# Side-chain changes in a minibinder against an ArsR family regulator

The target is an ArsR family transcriptional regulator from Acidipropionibacterium acidipropionici.

Target sequence: MSDAKGTPSDDDLVFKALASPVRRQILDLLKESPRTTGEVCAKVQGLDRTTVLQHLRVLERAGIVNGDKVGRQRRLTLAPLPIKRIYDRWIGDYARAAVDLLESLGQ

Starting minibinder: SSEEFDAQLEVLSAFAVMMENGDREEVERFAREFEERARETESPEVREIYRSGAAVLKAWLRANQ

Modelled complex:
């Protein structure tokens, strides 16, 4: 199936980015502080630099990590807006559906 | 706030794990963790984020017994 309707949405990109244990480890590091690409590579044990860079590209494409050039290095920070937007939409809709179900059962 | 953002990210990460493979034990651990964090925070906003996250995970557990 190759039609345009199969293209992932922005929300799908975020959820797929969050599904990887390695990418969640990277996000945990960035919660503590902004870090350079080199610092992330050094802290993520067991993966070579190329693989870590691929994970970082997934996080950046999903919009949940930003990179700024600082001298010859790239500083990585968490981007809160996409997370906040998705949370508000997803949780609000799901919570309302759960309440509606409870009300339909004679509440 | 940065505490609210952290909570939102944690909740969405748990949902991503739930949707990816649906390991019941892992989802149960997330739900328990979020309930504990909801009890511990002094922030009403953060408490609601964790309670809502836990509620979704519990609903999933009931539906996928």
């Amino acid at each position: 199936m190759s039609d345009a309707k199969g293209t992932p949405s922005d929300d799908d990109l975020v959820f797929k980015a969050l599904a990887s244990p390695v990418r969640r480890q990277i996000l945990d590091l960035l919660k503590e502080s902004p870090r350079t690409t080199g610092e992330v590579c050094a802290k993520v044990q067991g993966l070579d630099r190329t693989t870590v860079l691929q994970h970082l590209r997934v996080l950046e494409r999903a919009g949940i990590v930003n990179g700024d050039k600082v001298g010859r290095q790239r500083r990585l920070t968490l981007a809160p807006l996409p997370i906040k937007r998705i949370y508000d939409r997803w949780i609000g809709d799901y919570a309302r559906a759960a309440v509606d179900l409870l009300e339909s059962l004679g509440q | 706030s940065s505490e609210e953002f952290d909570a939102q990210l944690e909740v969405l990460s748990a949902f991503a794990v739930m949707m990816e493979n649906g390991d019941r034990e892992e989802v149960e651990r997330f739900a328990r963790e979020f309930e504990e964090r909801a009890r511990e925070t002094e922030s009403p906003e953060v408490r609601e984020i964790y309670r809502s996250g836990a509620a979704v995970l519990k609903a999933w557990l009931r539906a996928n017994q």

All structures and binding effects described here were predicted by computation, not measured.

## A59L

The starting design served as the template, the best design so far. Its A59, in helix 3, had no consistent contact with the target. With leucine there, predicted binding was unchanged. The longer side chain reached target A98 and L101, but this extra nonpolar contact brought no evident gain, and the template was kept.

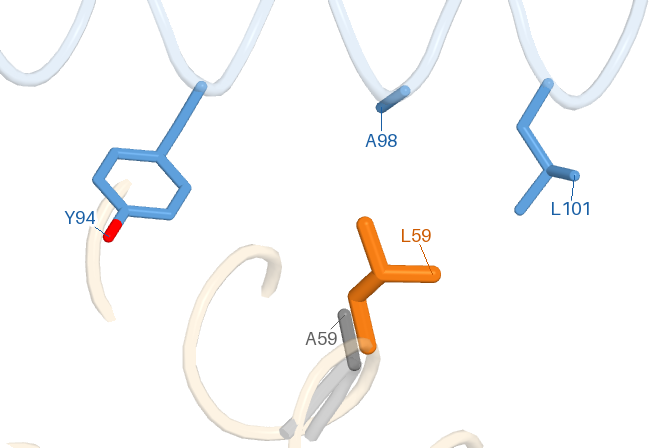
Binder change A59L near target Y94, A98 and L101, with the old side chain gray, the new one orange and target residues blue. Only one of the repeated predictions is pictured each time, with dashes for its possible hydrogen bonds; the text goes by what most predictions agree on, which may be fewer bonds.

## A16Q and E48K

Binder A16, in helix 1, lay against target F15, L18 and A19, while E48, in helix 3, only grazed target Y87. Predicted affinity was lower for the double mutant, which was set aside. Q16 lost touch with L18, and K48 remained marginal. A larger, polar side chain may suit the nonpolar patch around position 16 poorly, although the charge reversal could also have contributed.

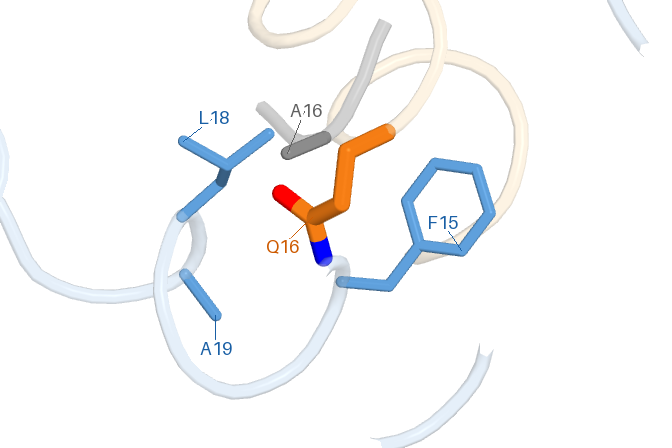
Binder change A16Q with target F15, L18 and A19.

## D6Y

Binder D6, in helix 1, made only slight contact with target K31. Tyrosine was predicted to be tolerated, without advantage. It rested against K31 and hydrogen-bonded to its backbone, perhaps just compensating for the loss of a negative charge near the lysine. The template stayed the same.

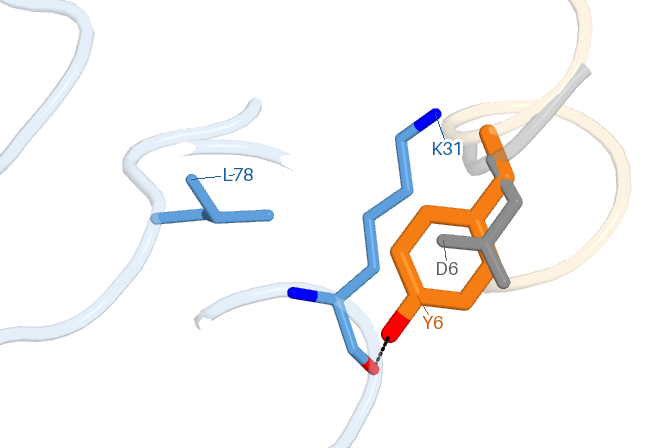
Binder change D6Y with target K31 and L78.

## Q8F

In helix 1 of the binder, Q8 leaned on target K84 and Y87. The predicted effect of phenylalanine was strongly negative, and the mutant was dropped. F8 touched the same residues, and binder I49 gained a backbone hydrogen bond with Y87, so the contacts did not explain the loss. The bulky, rigid ring may have been hard to accommodate.

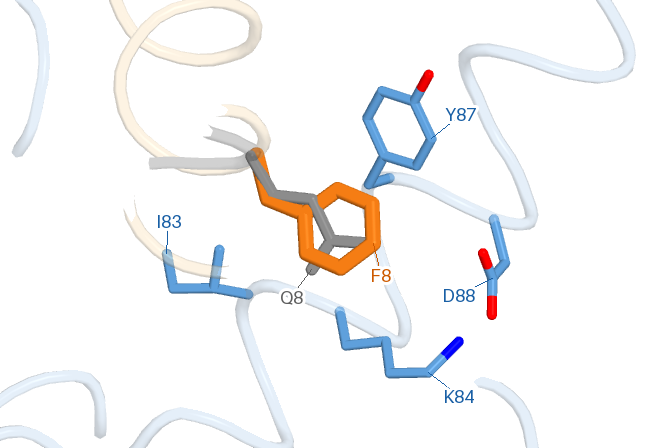
Binder change Q8F with target I83, K84, Y87 and D88.

## D6Q

This mutant replaced binder D6, at the fringe of target K31, with neutral glutamine. Predicted affinity held steady, so the aspartate stayed. Q6 lay more fully against K31, suggesting again that closer contact could substitute for the charge without improving on it.

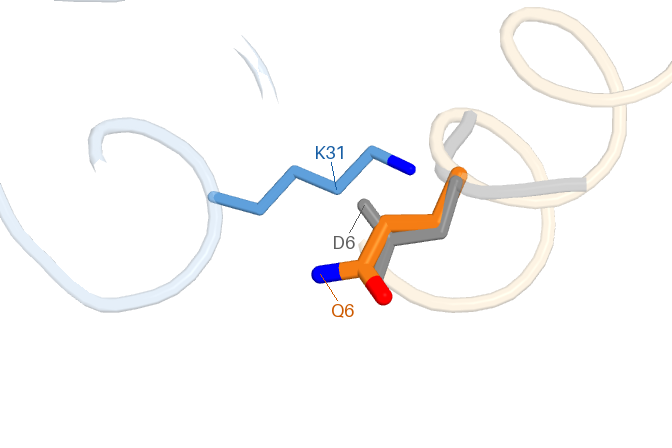
Binder change D6Q beside target K31.

## V56L

Binder V56, in helix 3, touched target Y94. Leucine left predicted binding essentially unchanged and was not adopted. It reached target I91 as well as Y94, and binder V11 and L12 also met I91, while binder M19 lost target W90. The nonpolar contacts seemed to have been rearranged with little net benefit.

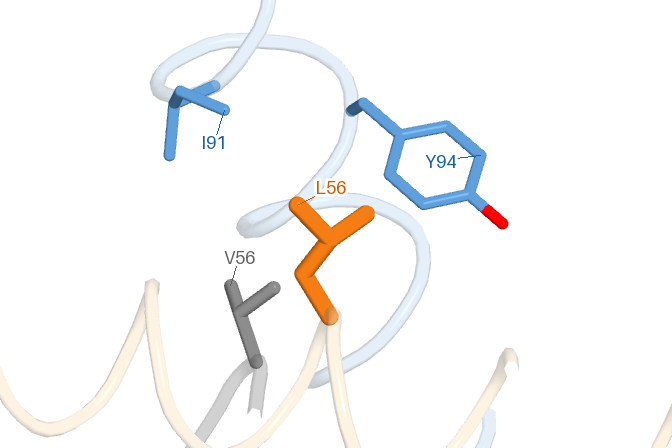
Binder change V56L with target I91 and Y94.

## F5Y and S13R

Both changes lay in binder helix 1, where F5 sat against target L78, P80 and I83, and S13 brushed target L18 and R24. Together they were predicted to be severely damaging and were discarded. The mutant could not be placed reliably on the target. A hydroxyl in a nonpolar patch or an arginine near R24 could each be unfavorable, but neither was tested alone.

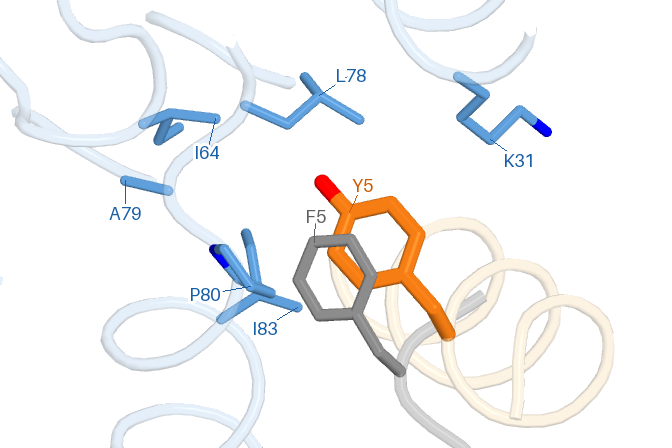
Binder change F5Y with target K31, I64, L78, A79, P80 and I83.

## S52A

Binder S52, in helix 3, lightly touched target Y87 and I91. The predicted effect of alanine was neutral, and the template was retained. A52 skimmed the same residues and target A95, so the serine hydroxyl probably contributed little.

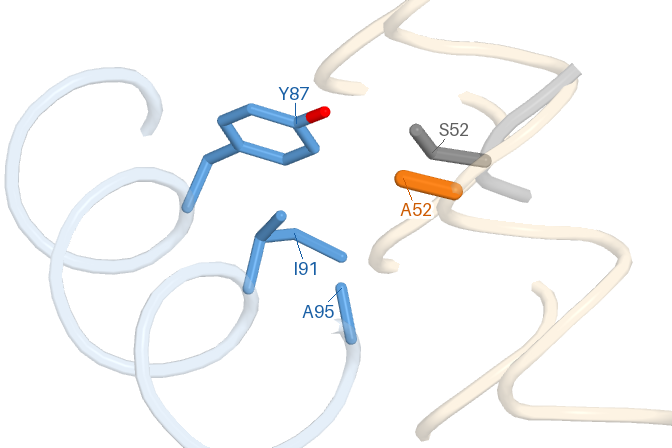
Binder change S52A with target Y87, I91 and A95.

## Q8L and E20M

Binder Q8 contacted target K84 and Y87, and E20, farther along helix 1, contacted target A19. The pair of changes was predicted to be tolerated but offered no gain and was not kept. L8 preserved the glutamine's contacts, and M20 added target K16, while neighboring contacts shifted. Unless M20 masked a penalty, position 8 accepted leucine more readily than an aromatic ring.

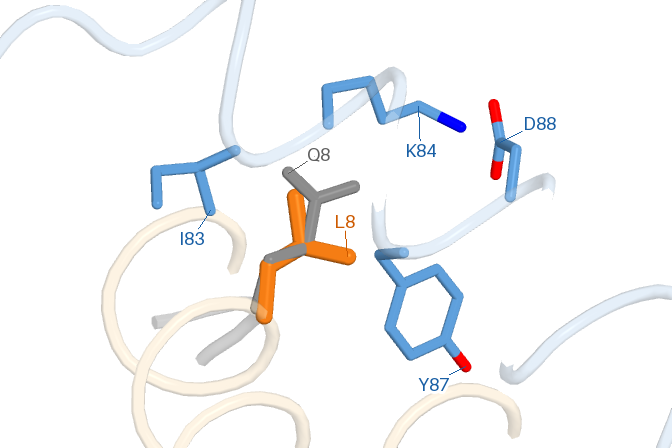
Binder change Q8L with target I83, K84, Y87 and D88.

## L9F and L12R

These leucines lay in binder helix 1, L9 against target L27, K31 and I83, and L12 against target F15, I83, I86 and Y87. Predicted affinity was far lower for this mutant, which was rejected. No dependable binding arrangement emerged. Burying arginine's charge among hydrophobic residues is a plausible cause, though crowding by F9 could not be excluded.

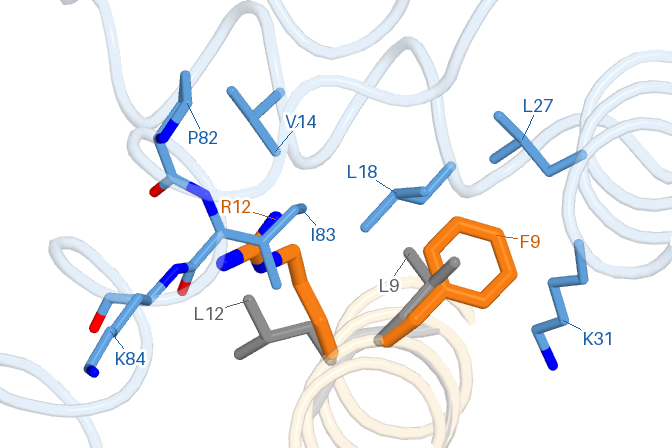
Binder changes L12R and L9F, laid onto the earlier design's pose, with target V14, L18, L27, K31, P82, I83 and K84.

## D6E

Here binder D6, with its glancing contact to target K31, was lengthened to glutamate. Predicted binding was again unchanged, as was the template. E6 lay along K31 with the negative charge preserved. Such indifference to size and charge suggested a permissive position at the rim of the interface.

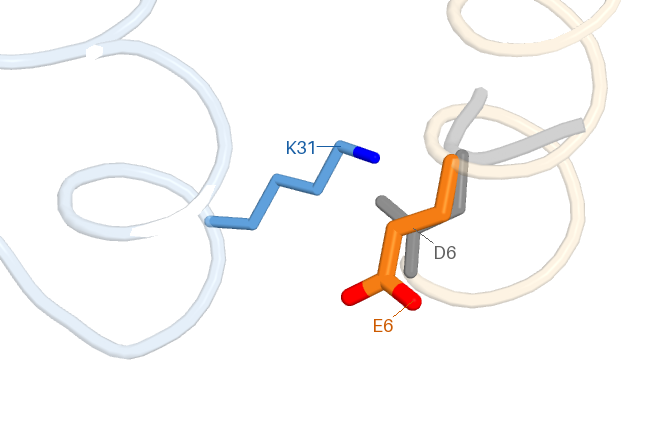
Binder change D6E beside target K31.

## S52H and R62L

In binder helix 3, S52 grazed target Y87 and I91, and R62 had no lasting target contact. The combination was predicted to be advantageous and became the template. H52 settled against target I91 and A95, and L62 lightly touched target L102 and L105, while binder Q8 lost target K84. Histidine may have filled space that serine and alanine left empty, but the gain could equally have involved L62.

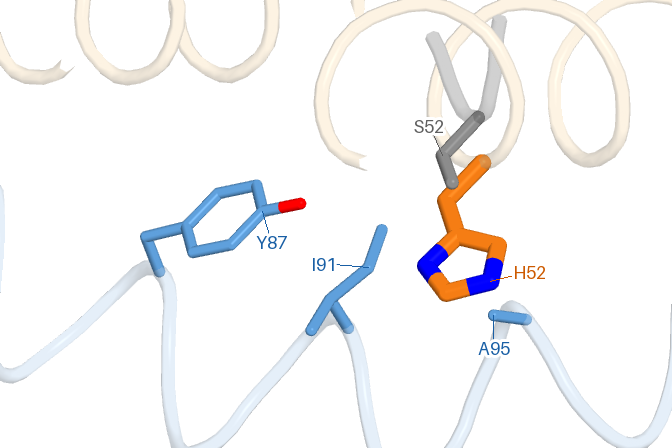
Binder change S52H with target Y87, I91 and A95.

## E10H

Binder E10, in helix 1, formed a salt bridge with target K31 but also sat near the like charge of target D28. With histidine, predicted affinity was about the same, and glutamate was retained. H10 made no persistent contact, and binder D6 took up a salt bridge with K31. That replacement, along with relief of the repulsion, may have offset the loss.

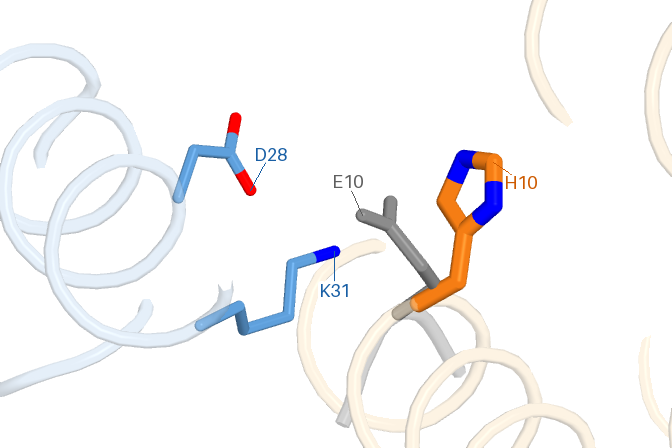
Binder change E10H with target D28 and K31.

## A55F

In the template, helix 3 residue A55 rested on target A98. Phenylalanine reduced predicted binding and was not carried forward. The ring spread across target A95, A98, V99 and L102, but binder H52 lost its contact with A95. The large side chain may have disturbed a close fit between the helices.

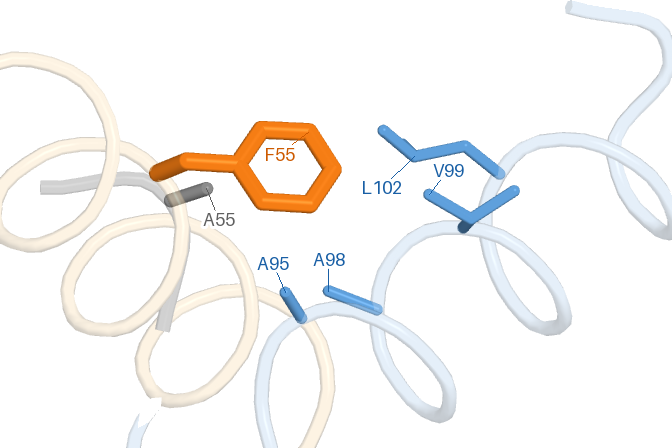
Binder change A55F with target A95, A98, V99 and L102.

## M19R

Binder M19, in helix 1, lay against target F15. Predicted binding was improved by arginine, and this mutant became the template. R19 kept the F15 contact and formed a salt bridge with target D12, with some shifts in nearby packing. Arginine probably suited this boundary because its hydrocarbon stem could cover the ring while its charged tip reached the aspartate.

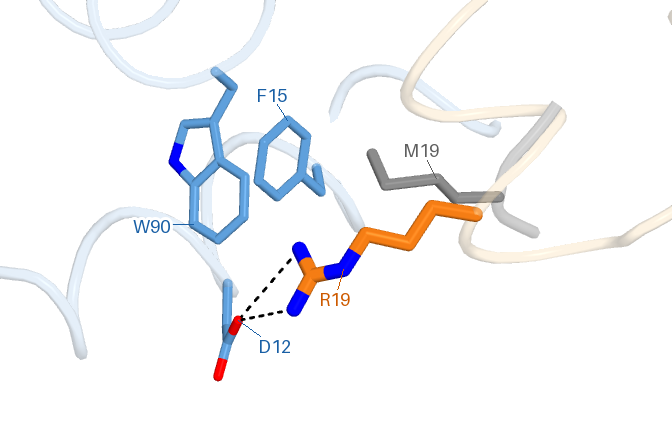
Binder change M19R with target D12, F15 and W90.

## I49V

Binder I49, in helix 3, touched target Y87. Shortening it to valine had no appreciable predicted effect, so isoleucine stayed. V49 still reached Y87, implying that the extra carbon was dispensable.

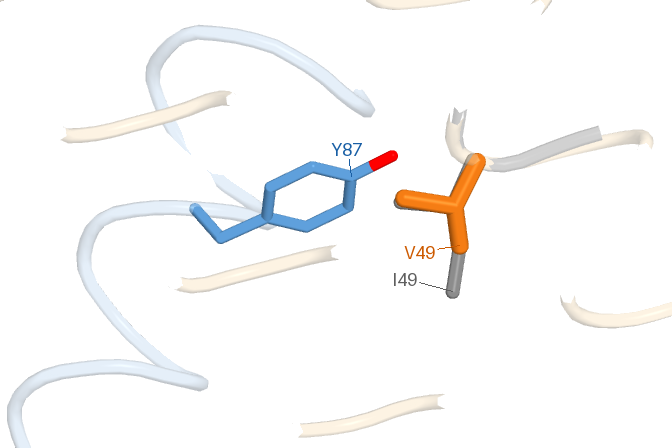
Binder change I49V beside target Y87.

## L12V

In the current template, binder L12 contacted target F15, L18, I83 and I86. Predicted affinity was higher with valine, and the change was kept. V12 held on to I83 and I86, gave up F15 and L18, and restored the Y87 contact that had disappeared with M19R. A smaller side chain that was still hydrophobic may have let helix 1 sit more comfortably.

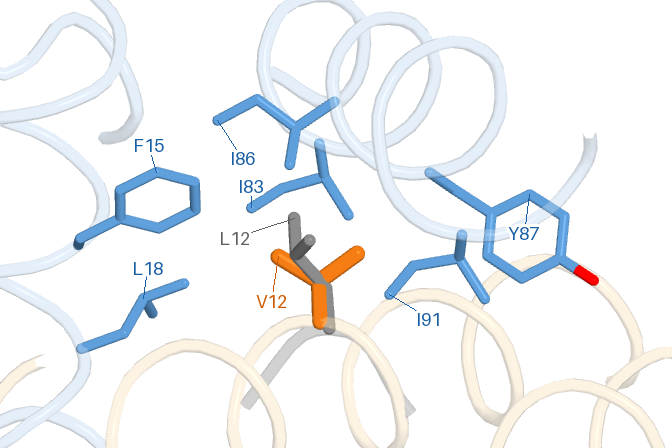
Binder change L12V with target F15, L18, I83, I86, Y87 and I91.

## The resulting design

The best design carried L12V, M19R, S52H and R62L. Its predicted binding was much improved over the start, and its interface was modelled with confidence.

Final minibinder: SSEEFDAQLEVVSAFAVMRENGDREEVERFAREFEERARETESPEVREIYRHGAAVLKAWLLANQ

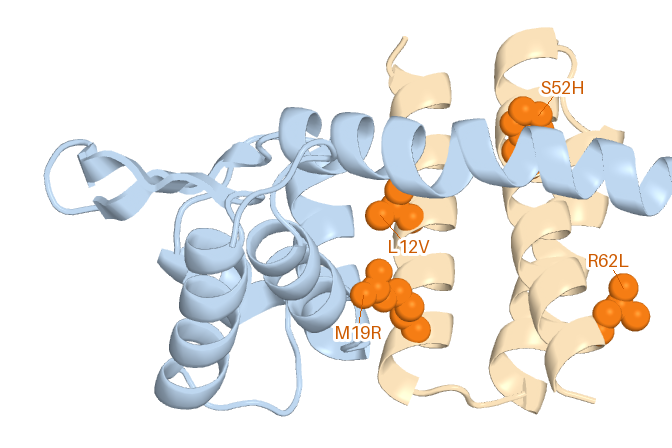
The whole final complex, with the target pale blue, the binder pale orange and side chains that differ from the start as orange spheres.

## What the target wants from a binder

The predictions favor a largely hydrophobic face on binder helix 1. F5 covered target L78, P80 and I83; L9, V11 and V12 together engaged target I83, I86, Y87 and I91; and binder F15 and A16 met target F15, L18, W90 and I91. Valine is preferred to leucine at position 12, and arginine to methionine at position 19, where it can pair with target D12. Acidic residues at binder positions 6 and 10 can pair with target K31, though each was replaceable.

Helix 3 supports this face through I49, H52 and V56, against target Y87, I91 and A95. Medium aliphatic side chains suffice at positions 49 and 56, and H52 and L62 are favored as a pair.

The predictions argue against phenylalanine at binder positions 8 and 55. Less certainly, since these changes came in pairs, they argue against added bulk or polarity at positions 5, 9, 12 and 16, arginine at 13 and lysine at 48. Overall, they favor a close fit and well-placed charge over simply touching more of the target.